Side-chain swaps in a nanobody designed against a bacterial OmpA-like domain

The target, a bacterial OmpA-like domain-containing protein: MGVIRQISQVLQQESGMNLKIVGHTDADGSDENNLALSQKRAEAVKNALVSVYGIDANRLRAEGKGETEPVADNTTTDGKAQNRRVEFIKI

The starting binder, a nanobody (VHH): QVQLQESGGGLVQAGGSLRLSCAASGSGSSLNQMGWYRQAPGKQRELVAVIVDQIVIIADSVKGRFTISRDNAKNTVYLQMDSLRPEDTAVYYCNAQSEDRPGDNYWGQGTQVTVSS

Here is the predicted structure of the unmutated complex.
């Protein structure tokens, strides 16, 4: 909760800011499962911001990208760990 | 009493790259948030990228082109700016928050970035 609390503080400090929350997976598993998993992760973060920290839901979008946007090598343990991430994009 | 010193700004052609640095000095306060904002002439300041713990917030307009990173040993935050466009022209400001004094924002003096077409 500490990281989500800190994100909520940024959102409160920047009152006009809207945020897209994007979930990602590594390349293990099927495309369909990874899309669903990444969507659920992004939604869990959005729900925590709304329900625990009182952020207006209209300021937040949750989106899953599955494995389609890697930032590291999916053939290594370290690369897969980097790809399993949530991104926050100011829109 | 934290002091932020930006460097790395300048004039660059469109498509080029710049790397901004912001070194924090002063008290032993822990800085839990560091980042970059920018202000173009006639516009309001906007968030470009911020690191909070291990989490990055990045503006959609620069995602894929700009990368923020932090060196905790040097208390320095970096903004790698690639594929620069004329619309990136602005004064770039370093910002930090102290963990010990929530709500206290520290700002650098700004560094001009000018991207010519």
């Amino acid at each position: 909760m500490g990281v989500i609390r800190q994100i909520s503080q940024v959102l409160q400090q920047e009152s006009g800011m809207n945020l897209k929350i994007v979930g990602h997976t590594d390349a293990d598993g099927s495309d369909e499962n990874n899309l669903a998993l990444s969507q659920k992760r992004a939604e869990a973060v959005k729900n925590a911001l709304v329900s625990v920290y009182g952020i207006d839901a209209n300021r937040l979008r949750a989106e899953g990208k599955g494995e389609t946007e890697p930032v590291a090598d999916n053939t290594t343990t370290d690369g897969k760990a980097q790809n399993r991430r949530v991104e926050f994009i100011k829109i | 009493q934290v002091q932020l010193q930006e460097s790395g700004g300048g004039l660059v052609q469109a498509g080029g790259s710049l790397r901004l640095s912001c070194a924090a000095s002063g008290s032993g306060s822990s800085l839990n948030q560091m980042g970059w904002y920018r202000q173009a002439p006639g516009k309001q300041r906007e968030l470009v990228a911020v690191i909070v713990d291990q989490i990055v917030i990045i503006a959609d307009s620069v995602k894929g082109r700009f990368t923020i990173s932090r060196d905790n040993a040097k208390n320095t935050v970096y903004l790698q700016m690639d594929s620069l466009r004329p619309e990136d022209t602005a004064v770039y400001y370093c910002n930090a928050q102290s963990e010990d004094r929530p709500g206290d924002n520290y700002w650098g003096q700004g560094t001009q970035v000018t991207v010519s077409s």

The site combined a helical face of the target (V3, R5, Q6, I7, Q9, V10 and Q13), strand residues L19 and E87 through K90, and loop residues E14, M17 and I91. Numbering runs sequentially along each chain and follows no antibody scheme. Every structure and outcome described here is a computed prediction that has not been checked by experiment.

In the starting design, the binder's CDR2 loop lay against the helix and paired, backbone to backbone, with the strand holding the target's F88 and K90. Around it, the binder's framework residues R45, E46 and K63 formed salt bridges with the target's E14, K90 and E87, respectively. Each candidate below carried one swap and was compared with the baseline, meaning the best design up to that point.

Candidate 1. A59→V made predicted binding much weaker. The binder's A59, in CDR2, had rested against the target's K90, but with valine there the model could not place the binder reliably. Valine branches at its first side-chain carbon, so it may have put bulk too close to the backbone where the two chains met.

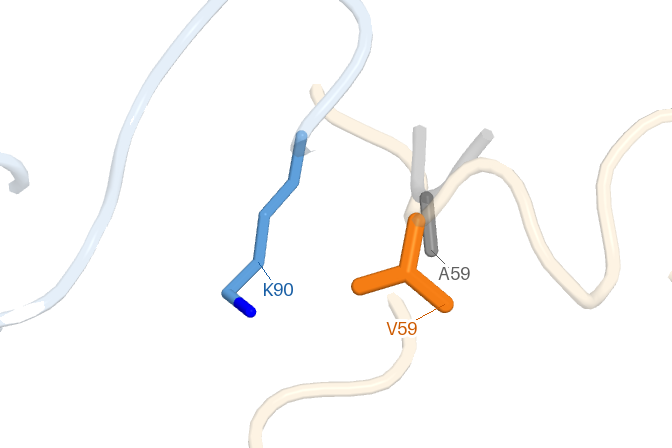
The A59→V swap beside the target's K90, with the old side chain in gray, the new one in orange and target residues in blue. The close-ups each come from a single predicted structure, whose polar contacts are dashed; some don't hold up in repeat predictions, and the text doesn't count them.

Candidate 2. When the binder took on I58→T, the result was a large predicted loss of binding. I58, in CDR2, had made backbone hydrogen bonds with the target's F88 and K90, and the variant had no dependable bound structure. Threonine has the same backbone groups, so the contacts alone did not explain the loss. The isoleucine side chain may have helped hold this segment in position.

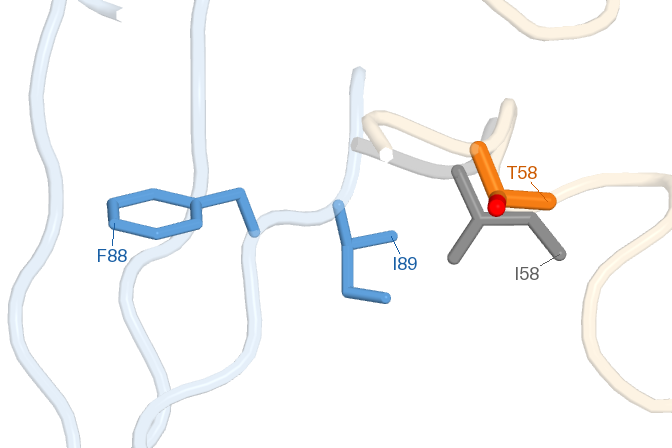
The I58→T swap with the target's F88 and I89.

Candidate 3. Computed against the baseline, D53→Y came out about flat for binding. In CDR2, the aspartate had touched the target's V3, whereas the tyrosine lay against Q6, a turn further along the helix. Exchanging a small acid for a large aromatic side chain to so little effect suggested a tolerant position. The swap was not kept.

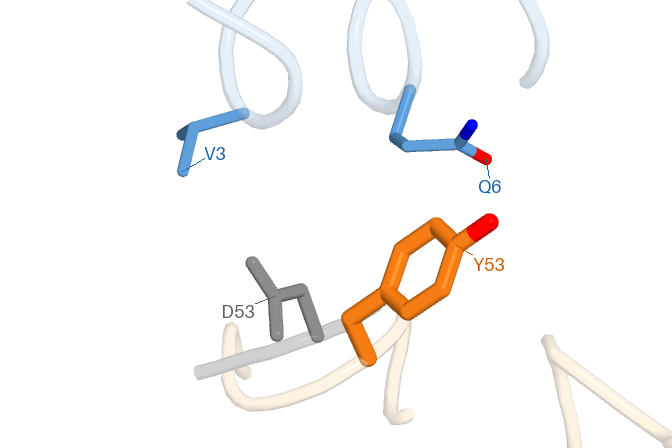
The D53→Y swap with the target's V3 and Q6.

Candidate 4. Within the binder, the I57→Q change sharply decreased predicted affinity. I57, in CDR2, had packed against the target's I7, V10 and F88, a hydrophobic patch where helix meets strand. No convincing complex emerged with glutamine. Burying an amide without hydrogen-bond partners is costly, which may have contributed.

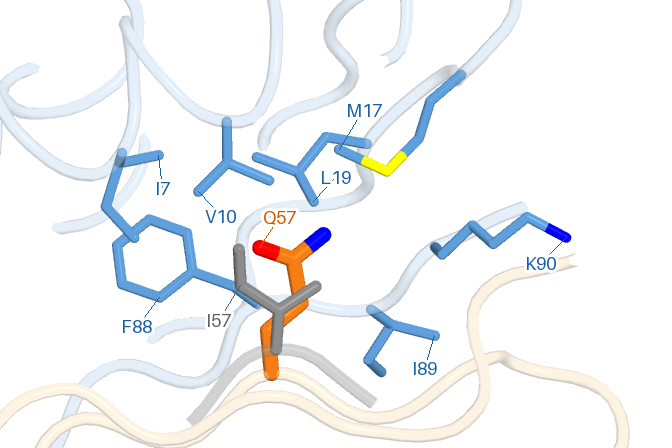
The I57→Q swap, overlaid on the earlier design's pose, with target residues including I7, V10 and F88.

Candidate 5. Following I58→Y, the binder was expected to hold the target far less tightly. The backbone pairing with the target's F88 and K90 could no longer be modelled with confidence. A smaller polar residue and a larger aromatic one had now both failed here, suggesting that isoleucine's nonpolar shape supported the pairing indirectly.

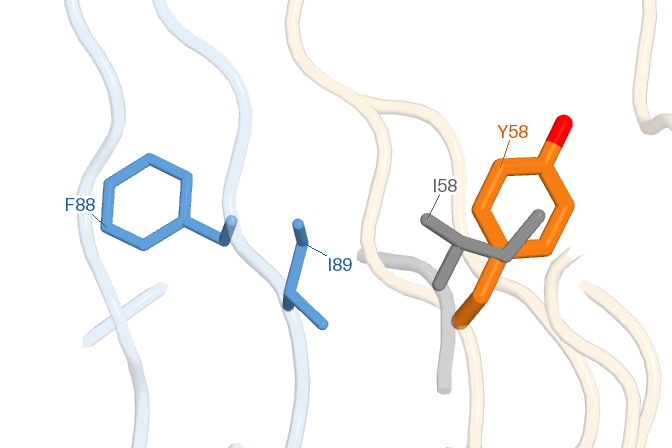
The I58→Y swap with the target's F88 and I89.

Candidate 6. Carrying I57→Y, the modelled complex appeared far less stable than the baseline. Isoleucine's packing on the target's I7, V10 and F88 gave way to an uncertain placement of the whole binder. A rigid ring with a hydroxyl tip probably fitted poorly into the space that a compact aliphatic group had filled.

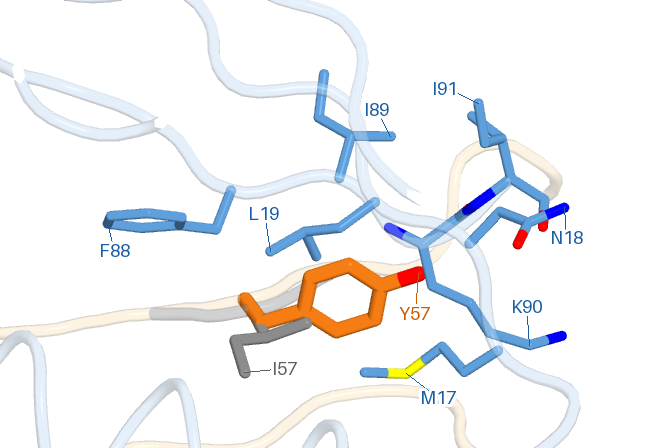
The I57→Y swap, overlaid on the earlier design's pose, with target residues including M17, L19, F88 and K90.

Candidate 7. I57→W made computed binding much weaker. Tryptophan offered ample hydrophobic surface for the target's I7, V10 and F88, yet it yielded no trustworthy complex. Extra surface helps only where there is room for it, and the indole may have kept the neighbouring backbones from pairing.

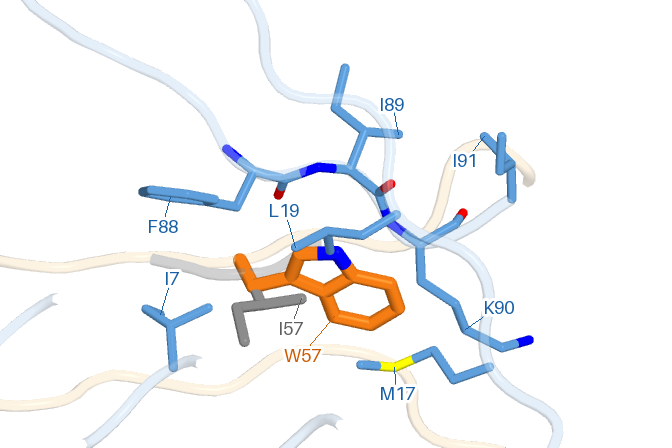
The I57→W swap, overlaid on the earlier design's pose, with target residues including I7, L19 and F88.

Candidate 8. With I57→M in the binder, the predicted result was a severe loss of binding. Methionine is nonpolar and close to isoleucine in volume, but it too left the binder without a reliable position on the target's hydrophobic patch. Polarity and size therefore could not be the whole explanation. Isoleucine's branched, less flexible shape probably mattered as well.

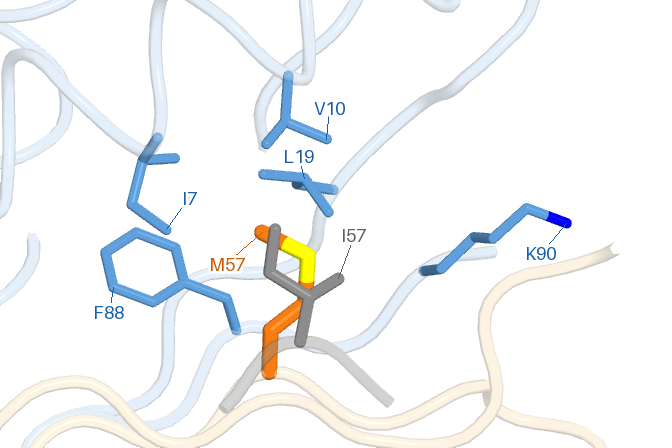
The I57→M swap with target residues including I7, V10 and F88.

Candidate 9. Set against the baseline, I57→H was strongly negative for computed binding. The model found no convincing arrangement to replace isoleucine's contacts with the target's I7, V10 and F88. Histidine is flat and polar, so it plausibly matched the patch in neither shape nor chemistry. The starting design remained the baseline.

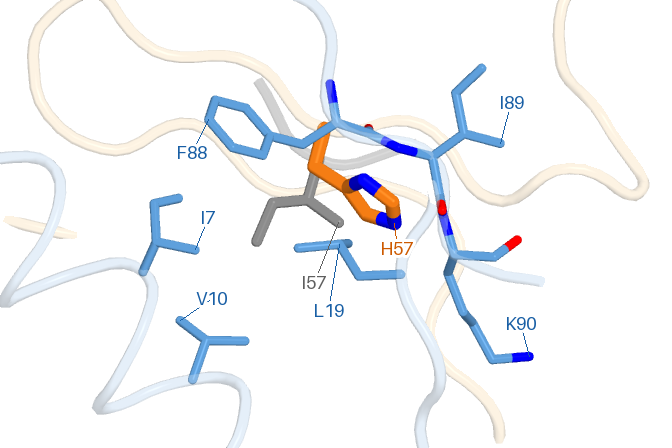
The I57→H swap, overlaid on the earlier design's pose, with target residues including I7, V10 and F88.

Candidate 10. The A59→Y change increased the binder's predicted affinity. Like alanine, tyrosine packed against the target's K90, and an aromatic ring can cover more of a lysine's long hydrocarbon stem. The binder's L47 also gained a backbone hydrogen bond to K90, and its V52 reached the target's V3. Since valine had failed here, the location of the bulk seemed more important than its amount: tyrosine branches further from the backbone. This candidate became the baseline.

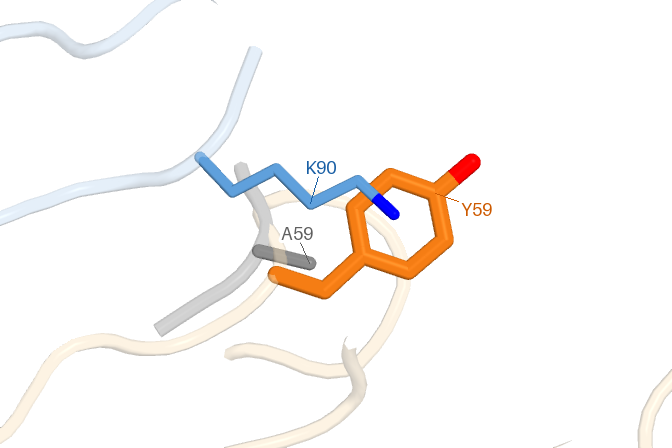
The A59→Y swap beside the target's K90.

Candidate 11. Following E99→I, the binder was predicted to grip the target more tightly. The glutamate, in CDR3, had only grazed the target's R5 and Q6, whereas isoleucine packed against Q9. A nonpolar group resting on the helix was probably worth more than a charge with no firm partner.

Other contacts shifted too. The binder's Q33 gained a hydrogen bond to the target's Q13, its Y37 switched hydrogen-bond partners from Q13 to E14, and its L47 packed on E14. The salt bridges from the binder's R45 to E14 and from its E46 to K90 were lost, so neither appeared essential. The swap was carried forward with Y59.

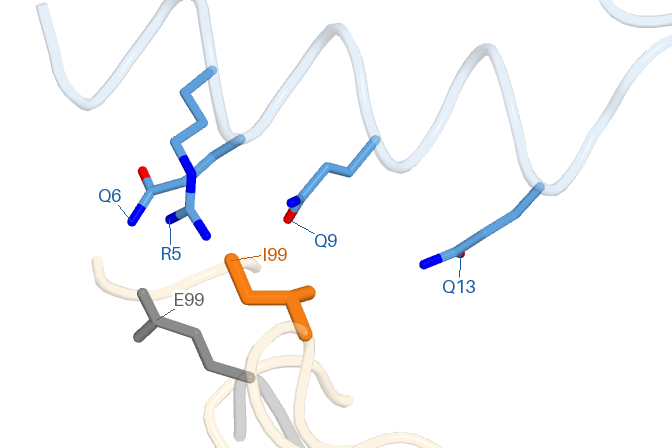
The E99→I swap, with the old binder overlaid on the new pose, near the target's R5, Q6, Q9 and Q13.

Candidate 12. Carrying I55→F, the computed complex appeared more stable than the baseline. Both side chains at this CDR2 position touched the target's V3, Q6, I7 and F88, so the ring may simply have fitted that largely hydrophobic surface better. Nearby, the binder's Q54 came against the target's V3, while its I57 left I7 and gained L19 and K90. That repacking could also have contributed. F55 joined Y59 and I99 in the baseline.

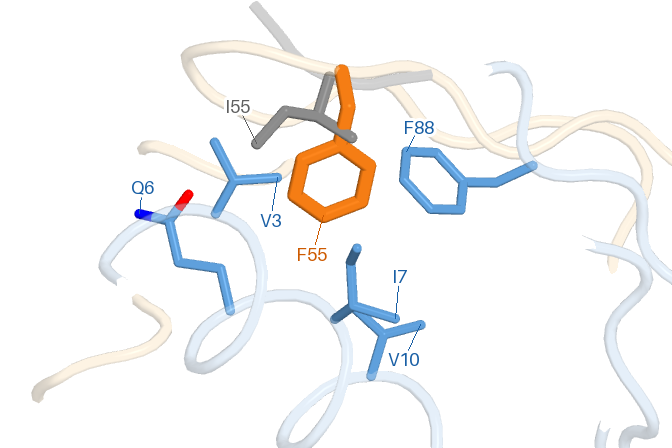
The I55→F swap with the target's V3, Q6, I7, V10 and F88.

Candidate 13. D100→S made predicted binding weaker. The aspartate, in CDR3, had formed a salt bridge with the target's R5, whereas the short, neutral serine found no lasting partner. The binder's I57 also lost its contacts with the target's L19 and K90. Unlike the glutamate once at position 99, this acid had a clear charge partner, which probably made it worth keeping. D100 stayed.

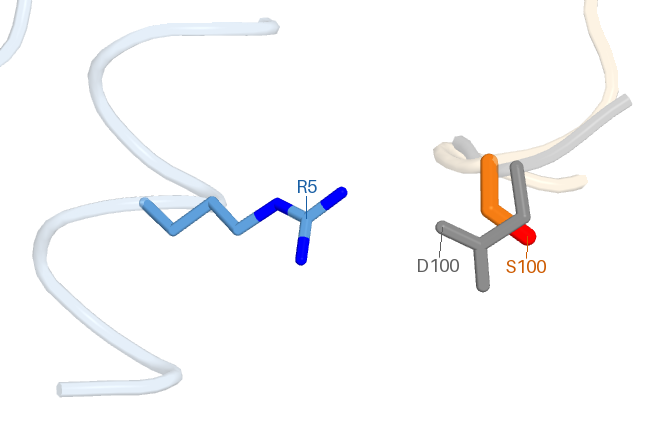
The D100→S swap beside the target's R5.

Candidate 14. When the binder took on Q97→R, there was essentially no change in expected binding. In CDR3, glutamine had hydrogen-bonded to the target's Q13, and arginine packed against that residue instead. The binder's Q54 lost its contact with the target's V3. Either long polar side chain seemed able to serve here, and the baseline kept Q97.

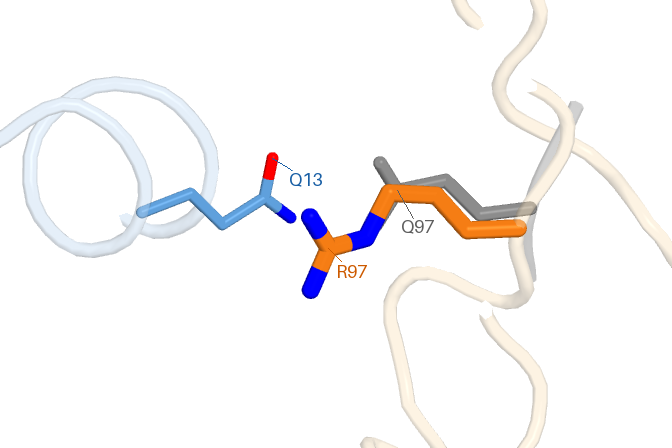
The Q97→R swap beside the target's Q13.

Candidate 15. Computed against the baseline, I57→P was heavily unfavorable for binding. By now I57 nestled among the target's V10, M17, L19, F88 and K90, and with proline no credible bound arrangement was found. Proline cannot reproduce isoleucine's shape, and its ring may also have distorted the backbone next to the strand pairing at position 58.

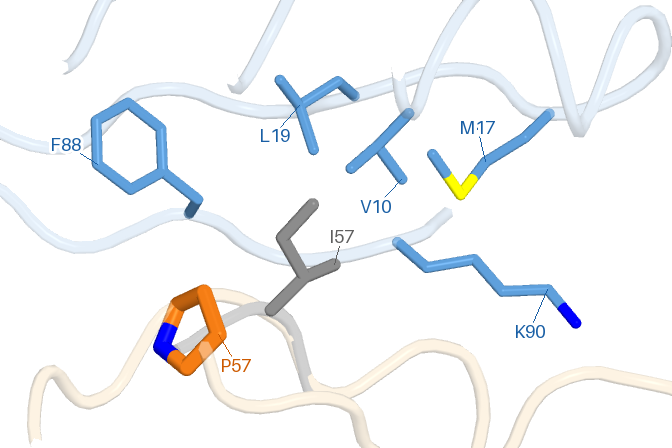
The I57→P swap, overlaid on the earlier design's pose, with the target's V10, M17, L19, F88 and K90.

Candidate 16. Within the binder, F55→V did not appreciably alter predicted affinity. Valine kept the contacts with the target's V3, I7 and F88 but lost Q6. The binder's V50 gained the target's V10 and its I57 regained I7, while its Q54 left V3. Neighbours may thus have compensated for the smaller side chain. An aromatic ring was evidently not required, although the contacts did not clearly explain why valine matched phenylalanine when isoleucine had fallen short. F55 was retained.

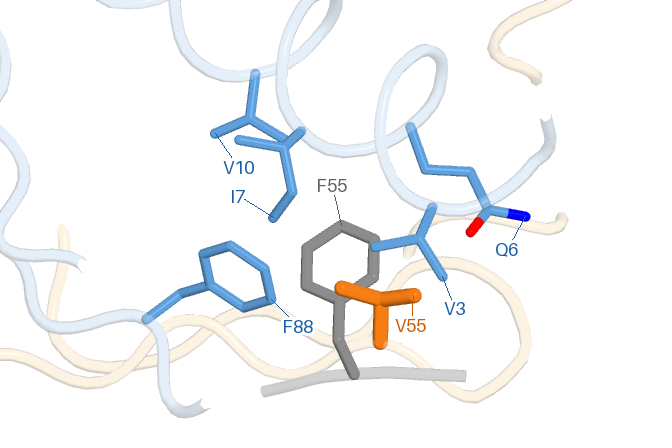
The F55→V swap with the target's V3, Q6, I7, V10 and F88.

The best design overall was candidate 12, which combined A59→Y, E99→I and I55→F. Its interface was modelled with confidence, and its predicted binding was far better than that of the starting design.

The final sequence: QVQLQESGGGLVQAGGSLRLSCAASGSGSSLNQMGWYRQAPGKQRELVAVIVDQFVIIYDSVKGRFTISRDNAKNTVYLQMDSLRPEDTAVYYCNAQSIDRPGDNYWGQGTQVTVSS

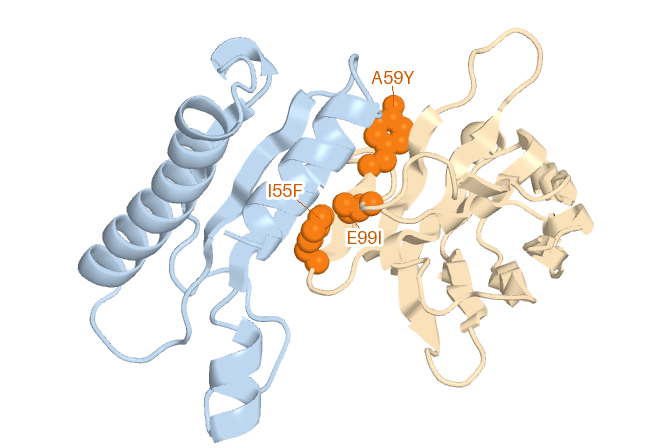
The whole final complex, with the target in pale blue, the binder in pale orange and the side chains that differ from the start as orange spheres.

The predictions favored a binder anchored by CDR2 and the framework just after it. Binder I57 filled the hydrophobic patch around the target's V10, M17, L19 and F88, while I58 and D60 paired through their backbones with the target's strand at F88 and K90. Positions 57 and 58 both called for isoleucine, since every replacement tried at either was heavily penalized.

Around that anchor, the model preferred tyrosine at binder position 59 against the target's K90, and phenylalanine or valine at 55 against V3, I7 and F88. In CDR3, it favored a nonpolar isoleucine at 99 against the target's Q6 and Q9, and an acid at 100 to pair with R5. Positions 53 and 97 tolerated the alternatives tried. The binder's Q33, Y37 and K63 added polar contacts with the target's Q13, E14 and E87, respectively, but their importance was not tested.

On these predictions, the things to avoid were any change of shape or polarity at binder positions 57 and 58, branching close to the backbone at 59, and removal of the negative charge facing the target's R5.